Interviewer: The target is the NADH:ubiquinone oxidoreductase intermediate-associated protein 30 domain-containing protein from Aliiroseovarius crassostreae: MKSGIRLERSSPLLISAFTQARNSPAFTEKRTQSINGRTENKTTTYLNALMPTVLKNDRGTFEFAYGQDLSSKIKALRRGPLTTALTLLVNGKQTNTGRFTLTFIQESSVKIGQCRYKTWVVKAEHFLNGRGTNPFVQHYSPELGISLGAIKLDADGTPLTSVEFDRISTVK

The starting design is an 80-residue minibinder: MSSSIEQELRKIYERVLNNGKISDFKSKKGKKILKKVAKELKELRKEIKESGNSPGDLLEDWLLEILFDIIKKALKKIKR

Predicted starting complex, target first:
């Protein structure tokens, strides 16, 4: 059985490769993207599609430590928001504490290539004391166990620009 | 080029964030490094905001904002 999914956007070029541990919602995302002719690479680990834990790039290692793993409660998102404590660590040192909140908005779908994928539109809020929050919504795919796209919100909660993936394939 | 900016960010992180050693950047050379990094962080954030489309991108943008604010506060403290 294959264990990886690849999402691509052709312009500007961006490639995300997801590799999932067996029998776990946890996974690793390796991203390659072109920025001003430079290749940027980063790795993000997740407890599940909605809970990023470690982002590592050439600039540093950033960690969100959650008070609890909400993976077993994600199916209950349709009944109300989920929240837990949040701690930000930068290169191993705690810098901020706060709250992480997930809110179900609606069912939806996204088209990638010739296929349409059912999604949940889920709002994510990483609130940090002294910093506020930078909320976004994402198209969570319950079937695939990953996010198929994310949209930043302005301060009023209005979606900003949305740039979608245009190709999905398996990682061999 | 991006390797140079990452090296300077690592130095800033180690000296300012982890050790509280803002004084390591009080020299004329240190202030110039902080200003250069702040400018390059601002430009990188703009590029990510314009092209980003995943949770990782949006979180990275926010983390870079946090780093930028830390550098700006450090520059204020040593701008005497």

Where do they meet?

Designer: Binder helix 4 lies across the target's strands, against F62, F64, H126 and F136, with charged residues around the edges. Helices 1 and 3 and a loop add flanking contacts. All structures and binding outcomes here are computed, not measured.

Interviewer: Each step edits the baseline, the best design so far. What about L to Y at position 44, N to Q at 53 and E to D at 60?

Designer: Predicted affinity is about level, so the baseline stays. Y44 trades target R59 for E40, Q53 loses the loop's hydrogen bonds, and the shorter D60 keeps only its salt bridge to target K42. Gains and losses may cancel.

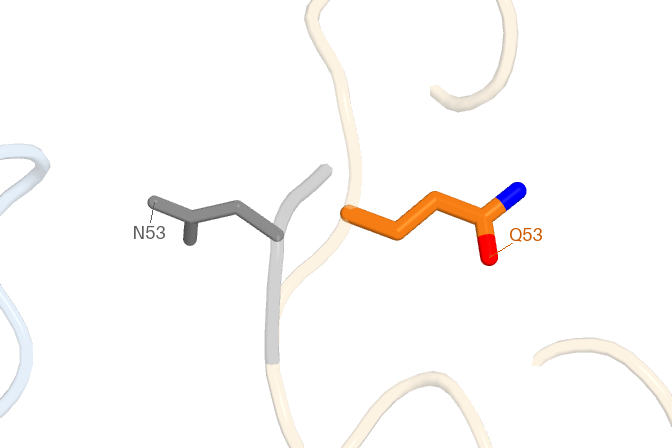
N to Q at position 53, old binder overlaid on the new pose, with old side chains gray, new ones orange and target residues blue, though none is near enough here. The close-ups each come from a single predicted structure, whose polar contacts are dashed; the text follows the consensus of the predictions, so the two can differ.

Interviewer: And L to R at position 59?

Designer: Predicted affinity decreases sharply. The helix 4 leucine sits among target P52, F64, H126 and F136. The variant cannot be placed reliably, but burying a charge there is probably costly.

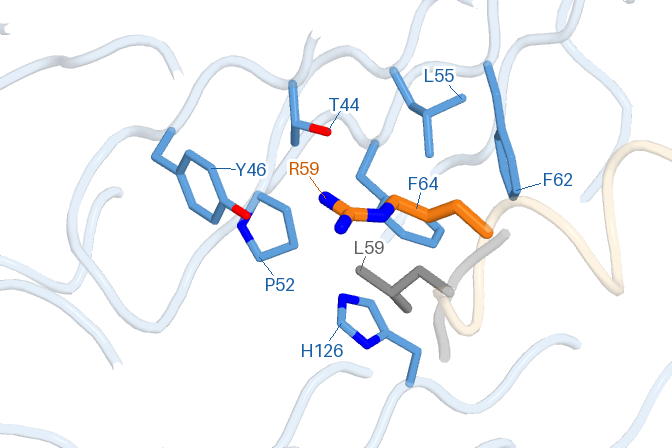
L to R at position 59, with target P52, F64 and H126.

Interviewer: E to P at position 47, L to V at 63 and I to V at 66?

Designer: Together they decrease predicted affinity, leaving the pose uncertain. Originally E47 pairs with target R38, L63 meets target F62 and L88, and I66 meets target R131. Proline may disrupt helix 3, though no edit is isolated.

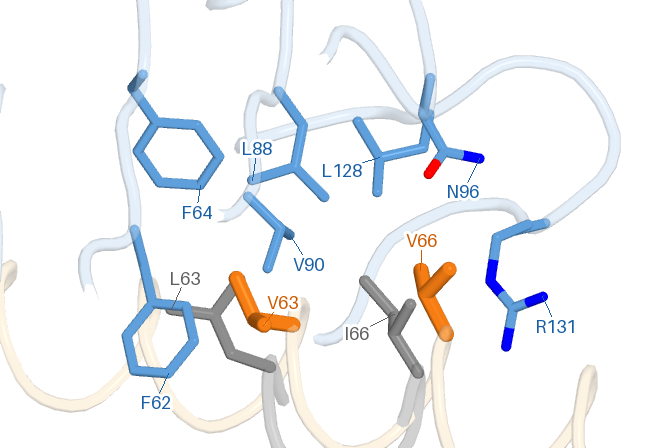
L to V at position 63 and I to V at 66, with target F62, L88 and R131.

Interviewer: What does D to Y at position 61 do?

Designer: It decreases predicted affinity. Tyrosine rests against target N134, apparently a poor exchange for aspartate's salt bridge with target K152.

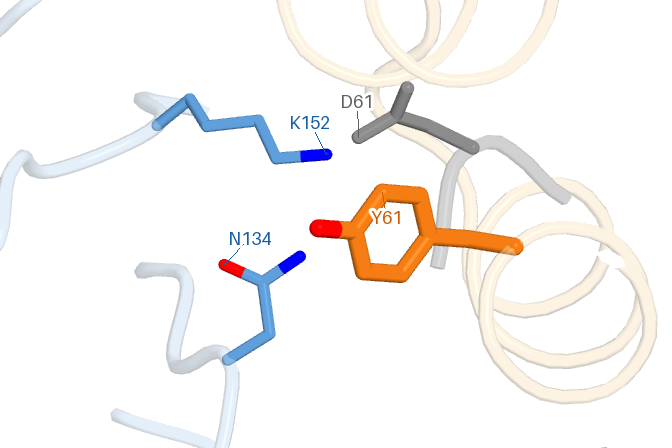
D to Y at position 61, with target N134 and K152.

Interviewer: R to N at position 10, L to A at 63 and I to V at 66?

Designer: Predicted affinity increases, and all three enter the baseline. The pose shifts: A63 keeps target F62 and swaps L88 for V90, while V66 leaves target R131 for V90 and T95. Position 10, previously without steady contact, grazes target N91. Smaller side chains may let helix 4 settle differently, but the credit belongs to the set.

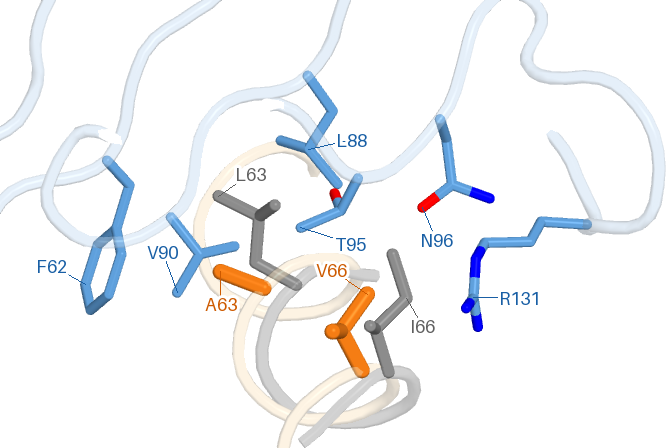
I to V at position 66 and L to A at 63, old binder overlaid, with target F62, V90 and T95.

Interviewer: How about L to A at position 17?

Designer: This increases predicted affinity and is carried forward. The helix 1 leucine touches target K93 and hydrogen-bonds to it through the backbone, whereas alanine only brushes it. Binder E6 gains a salt bridge to target R59, so a small adjustment of the helix may be responsible.

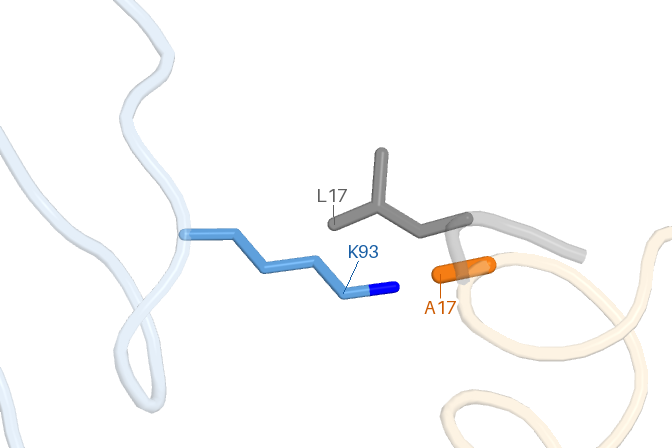
L to A at position 17, with target K93.

Interviewer: E to L at position 60, E to D at 65 and D to E at 69?

Designer: Predicted affinity decreases steeply, and the binder shifts. Leucine keeps contact with target F62 but cannot replace glutamate's bonds to target K42, R59 and N57. D65 still forms a salt bridge with target R131, while E69 merely touches it. The lost charge pairs are a plausible cause.

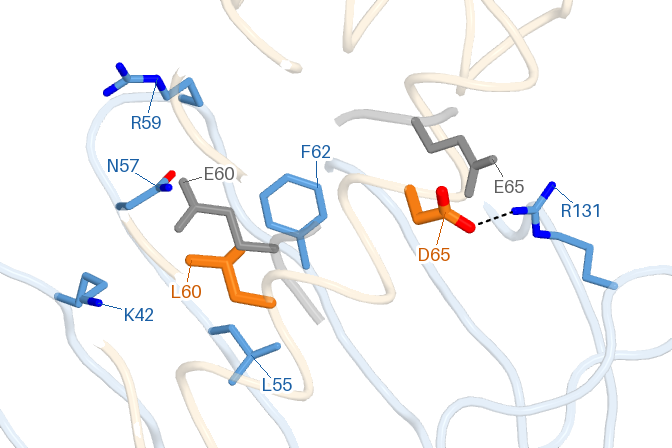
E to L at position 60 and E to D at 65, with target K42, R59 and R131.

Interviewer: W to F at position 62?

Designer: A large decrease in predicted affinity follows. Tryptophan spans target F64, H126, F127, L128, R131 and T133. Phenylalanine loses H126, F127 and T133, suggesting that this broad patch needs the larger ring system.

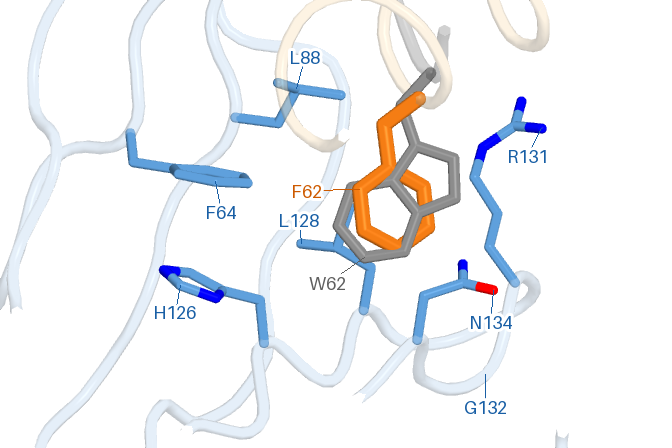
W to F at position 62, with target F64, H126, L128 and R131.

Interviewer: What about E to D at position 14?

Designer: Predicted affinity decreases greatly. Neither residue touches the target steadily, so direct contacts don't explain it. Aspartate's weaker helix preference might unsettle helix 1, where Y13 loses its hydrogen bond to target V90.

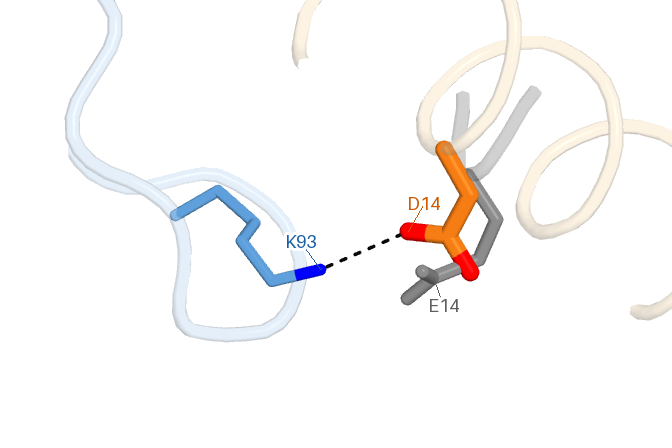
E to D at position 14, old binder overlaid, with target K93.

Interviewer: G to Y at position 52?

Designer: That sharply decreases predicted affinity. The loop glycine skims target K152 and T161, and tyrosine engages both more firmly. Added contact may not repay the loss of glycine's backbone freedom.

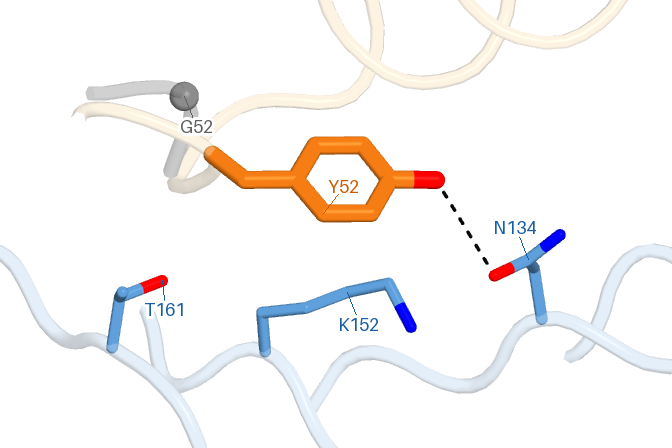
G to Y at position 52, with target K152 and T161.

Interviewer: And S to V at position 51?

Designer: The decrease in predicted affinity is large. Both residues lie against target I35 from helix 3, and the contacts offer no clear reason.

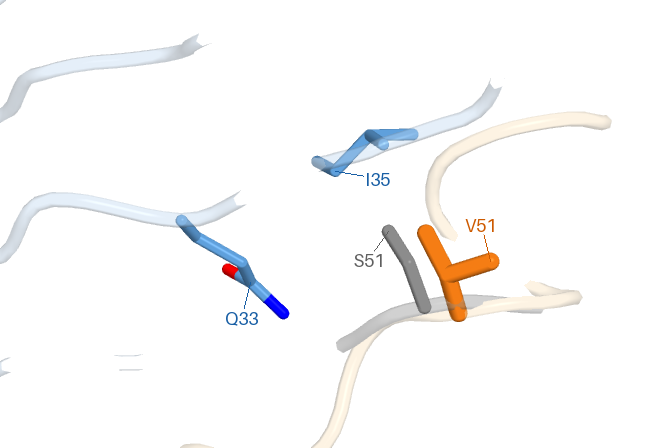
S to V at position 51, with target Q33 and I35.

Interviewer: L to I at position 59?

Designer: Predicted affinity decreases heavily. Isoleucine keeps target F62, E63 and F64 but exchanges L55 for P52. Taken with the arginine result, this suggests that shape matters here as well as hydrophobicity.

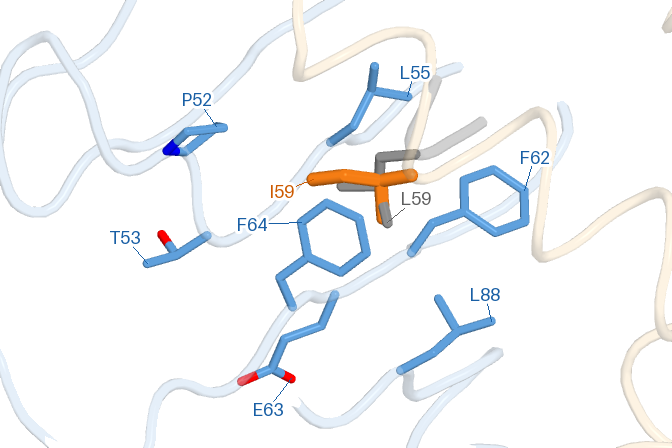
L to I at position 59, with target P52, L55, F62 and F64.

Interviewer: What comes of E to S at position 6?

Designer: Predicted affinity increases, giving a new baseline. Glutamate pairs with target R59 but also lies against the acidic target D58. Serine gives up the salt bridge and hydrogen-bonds to D58, probably relieving repulsion between like charges.

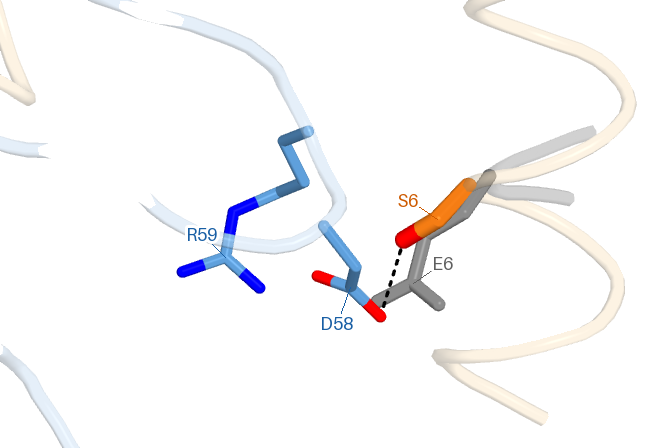
E to S at position 6, with target D58 and R59.

Interviewer: L to F at position 58?

Designer: It greatly decreases predicted affinity. Leucine lies on target N134 and F136. The ring leaves N134 and reaches target A150, I151 and K152, while binder P55 and W62 lose contact with target H126 and F127, respectively. Its bulk may disturb neighbouring packing.

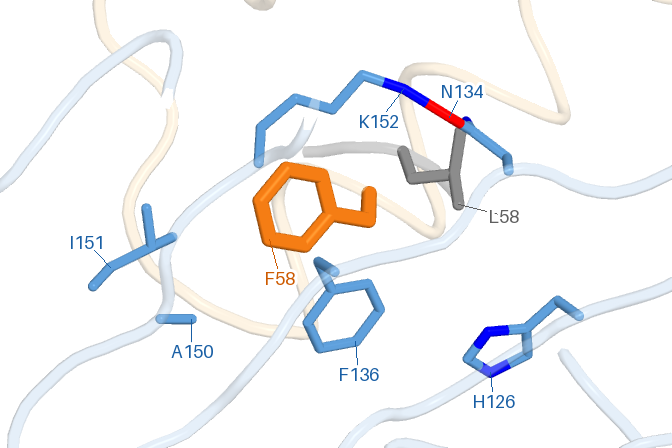
L to F at position 58, with target N134, F136 and K152.

Interviewer: L to S at position 9?

Designer: Predicted affinity decreases by a wide margin. Leucine leans on target R59, whereas serine makes no lasting contact. Arginine's long side chain offers a nonpolar surface that serine is probably too small and polar to use.

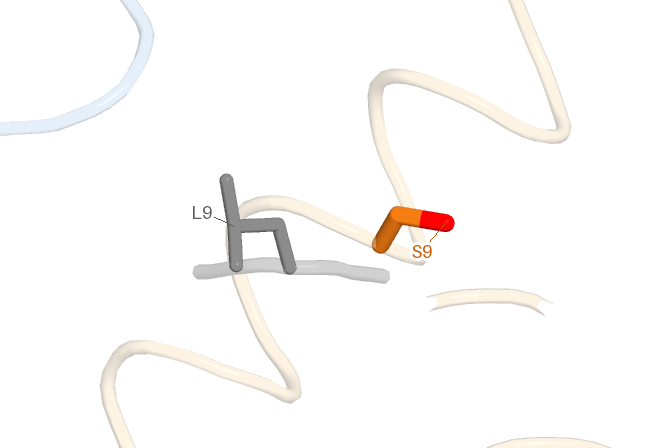
L to S at position 9, old binder overlaid, with no target residue near enough to draw.

Interviewer: How about K to F at position 49?

Designer: There is a steep decrease in predicted affinity. Lysine hardly reaches target K152, while phenylalanine presses against it and adds a backbone hydrogen bond. However, binder L9 loses target R59 and binder P55 loses target H126, which may outweigh the gain.

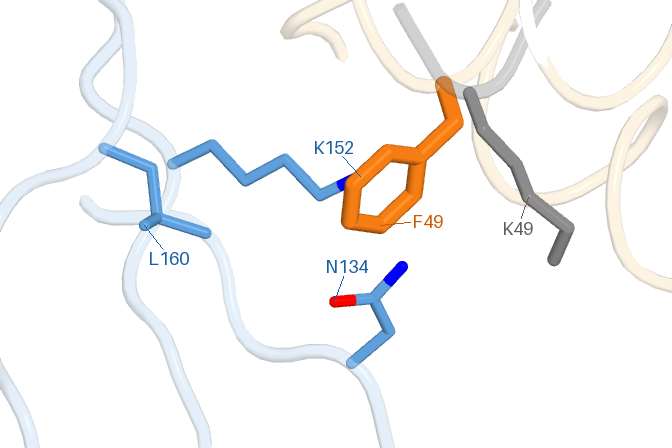
K to F at position 49, with target N134, K152 and L160.

Interviewer: S to P at position 6?

Designer: Predicted affinity decreases strongly. Proline touches target D58 and R59 but lacks serine's hydrogen bond to D58, and binder N10 loses its bond to that residue's backbone. Proline may also strain helix 1.

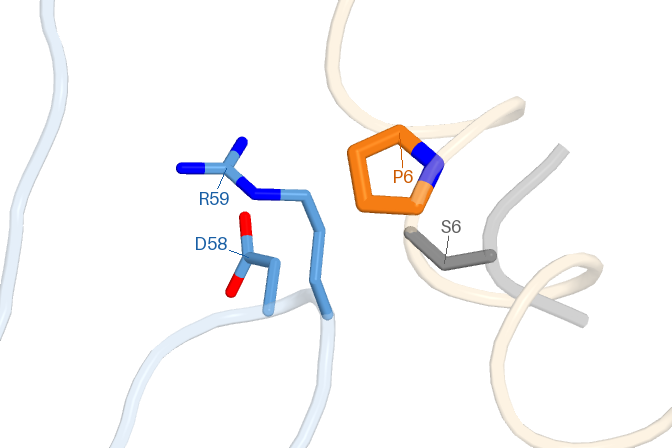
S to P at position 6, with target D58 and R59.

Interviewer: S to N at position 51, G to S at 56 and L to F at 58?

Designer: The combination decreases predicted affinity sharply. N51 turns a glancing contact with target I35 into a firm one, as S56 does with target L55 while adding K42 and T44. F58 again reaches target A150 through K152, and binder S6 and L9 lose their partners. The phenylalanine is unfavorable alone, so the other edits' effects remain unclear.

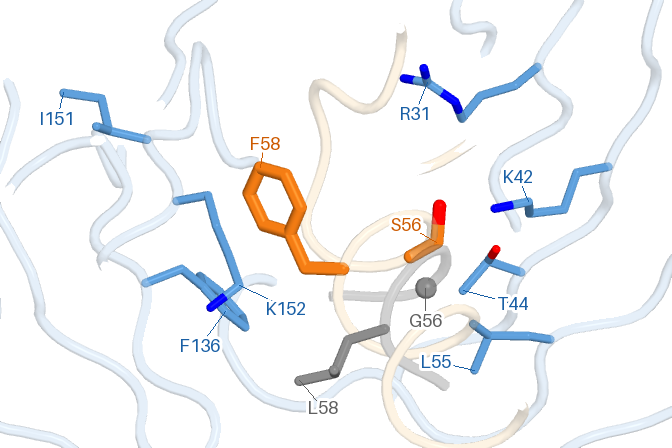
L to F at position 58 and G to S at 56, with target K42, L55, F136 and K152.

Interviewer: Which design is best overall?

Designer: The baseline carrying S6, N10, A17, A63 and V66, with a confidently modelled interface and predicted affinity far above the start: MSSSISQELNKIYERVANNGKISDFKSKKGKKILKKVAKELKELRKEIKESGNSPGDLLEDWALEVLFDIIKKALKKIKR

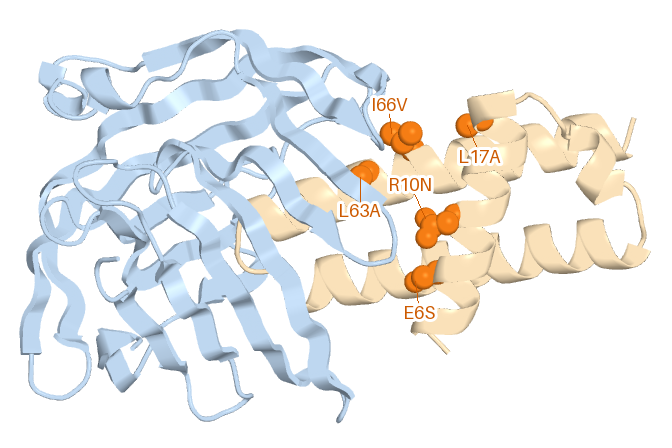
The final complex, target pale blue and binder pale orange, with side chains changed from the start as orange spheres.

Interviewer: So what does this target want from a binder?

Designer: The predictions favor a closely fitted hydrophobic face on helix 4: leucines at 58 and 59, tryptophan at 62 and, as a set with N10, the small A63 and V66. Around it, they favor keeping the acidic D57, E60, E65 and D69 opposite target K42, R59 and R131, though none is tested alone. On helix 1, they prefer a neutral hydrogen-bonding serine at 6, leucine at 9, glutamate at 14 and alanine at 17. They disfavor charge or beta branching at 59, aromatic rings at 49, 52, 58 and 61, valine at 51 and proline at 6. Extra contact at one position often comes with lower predicted affinity overall.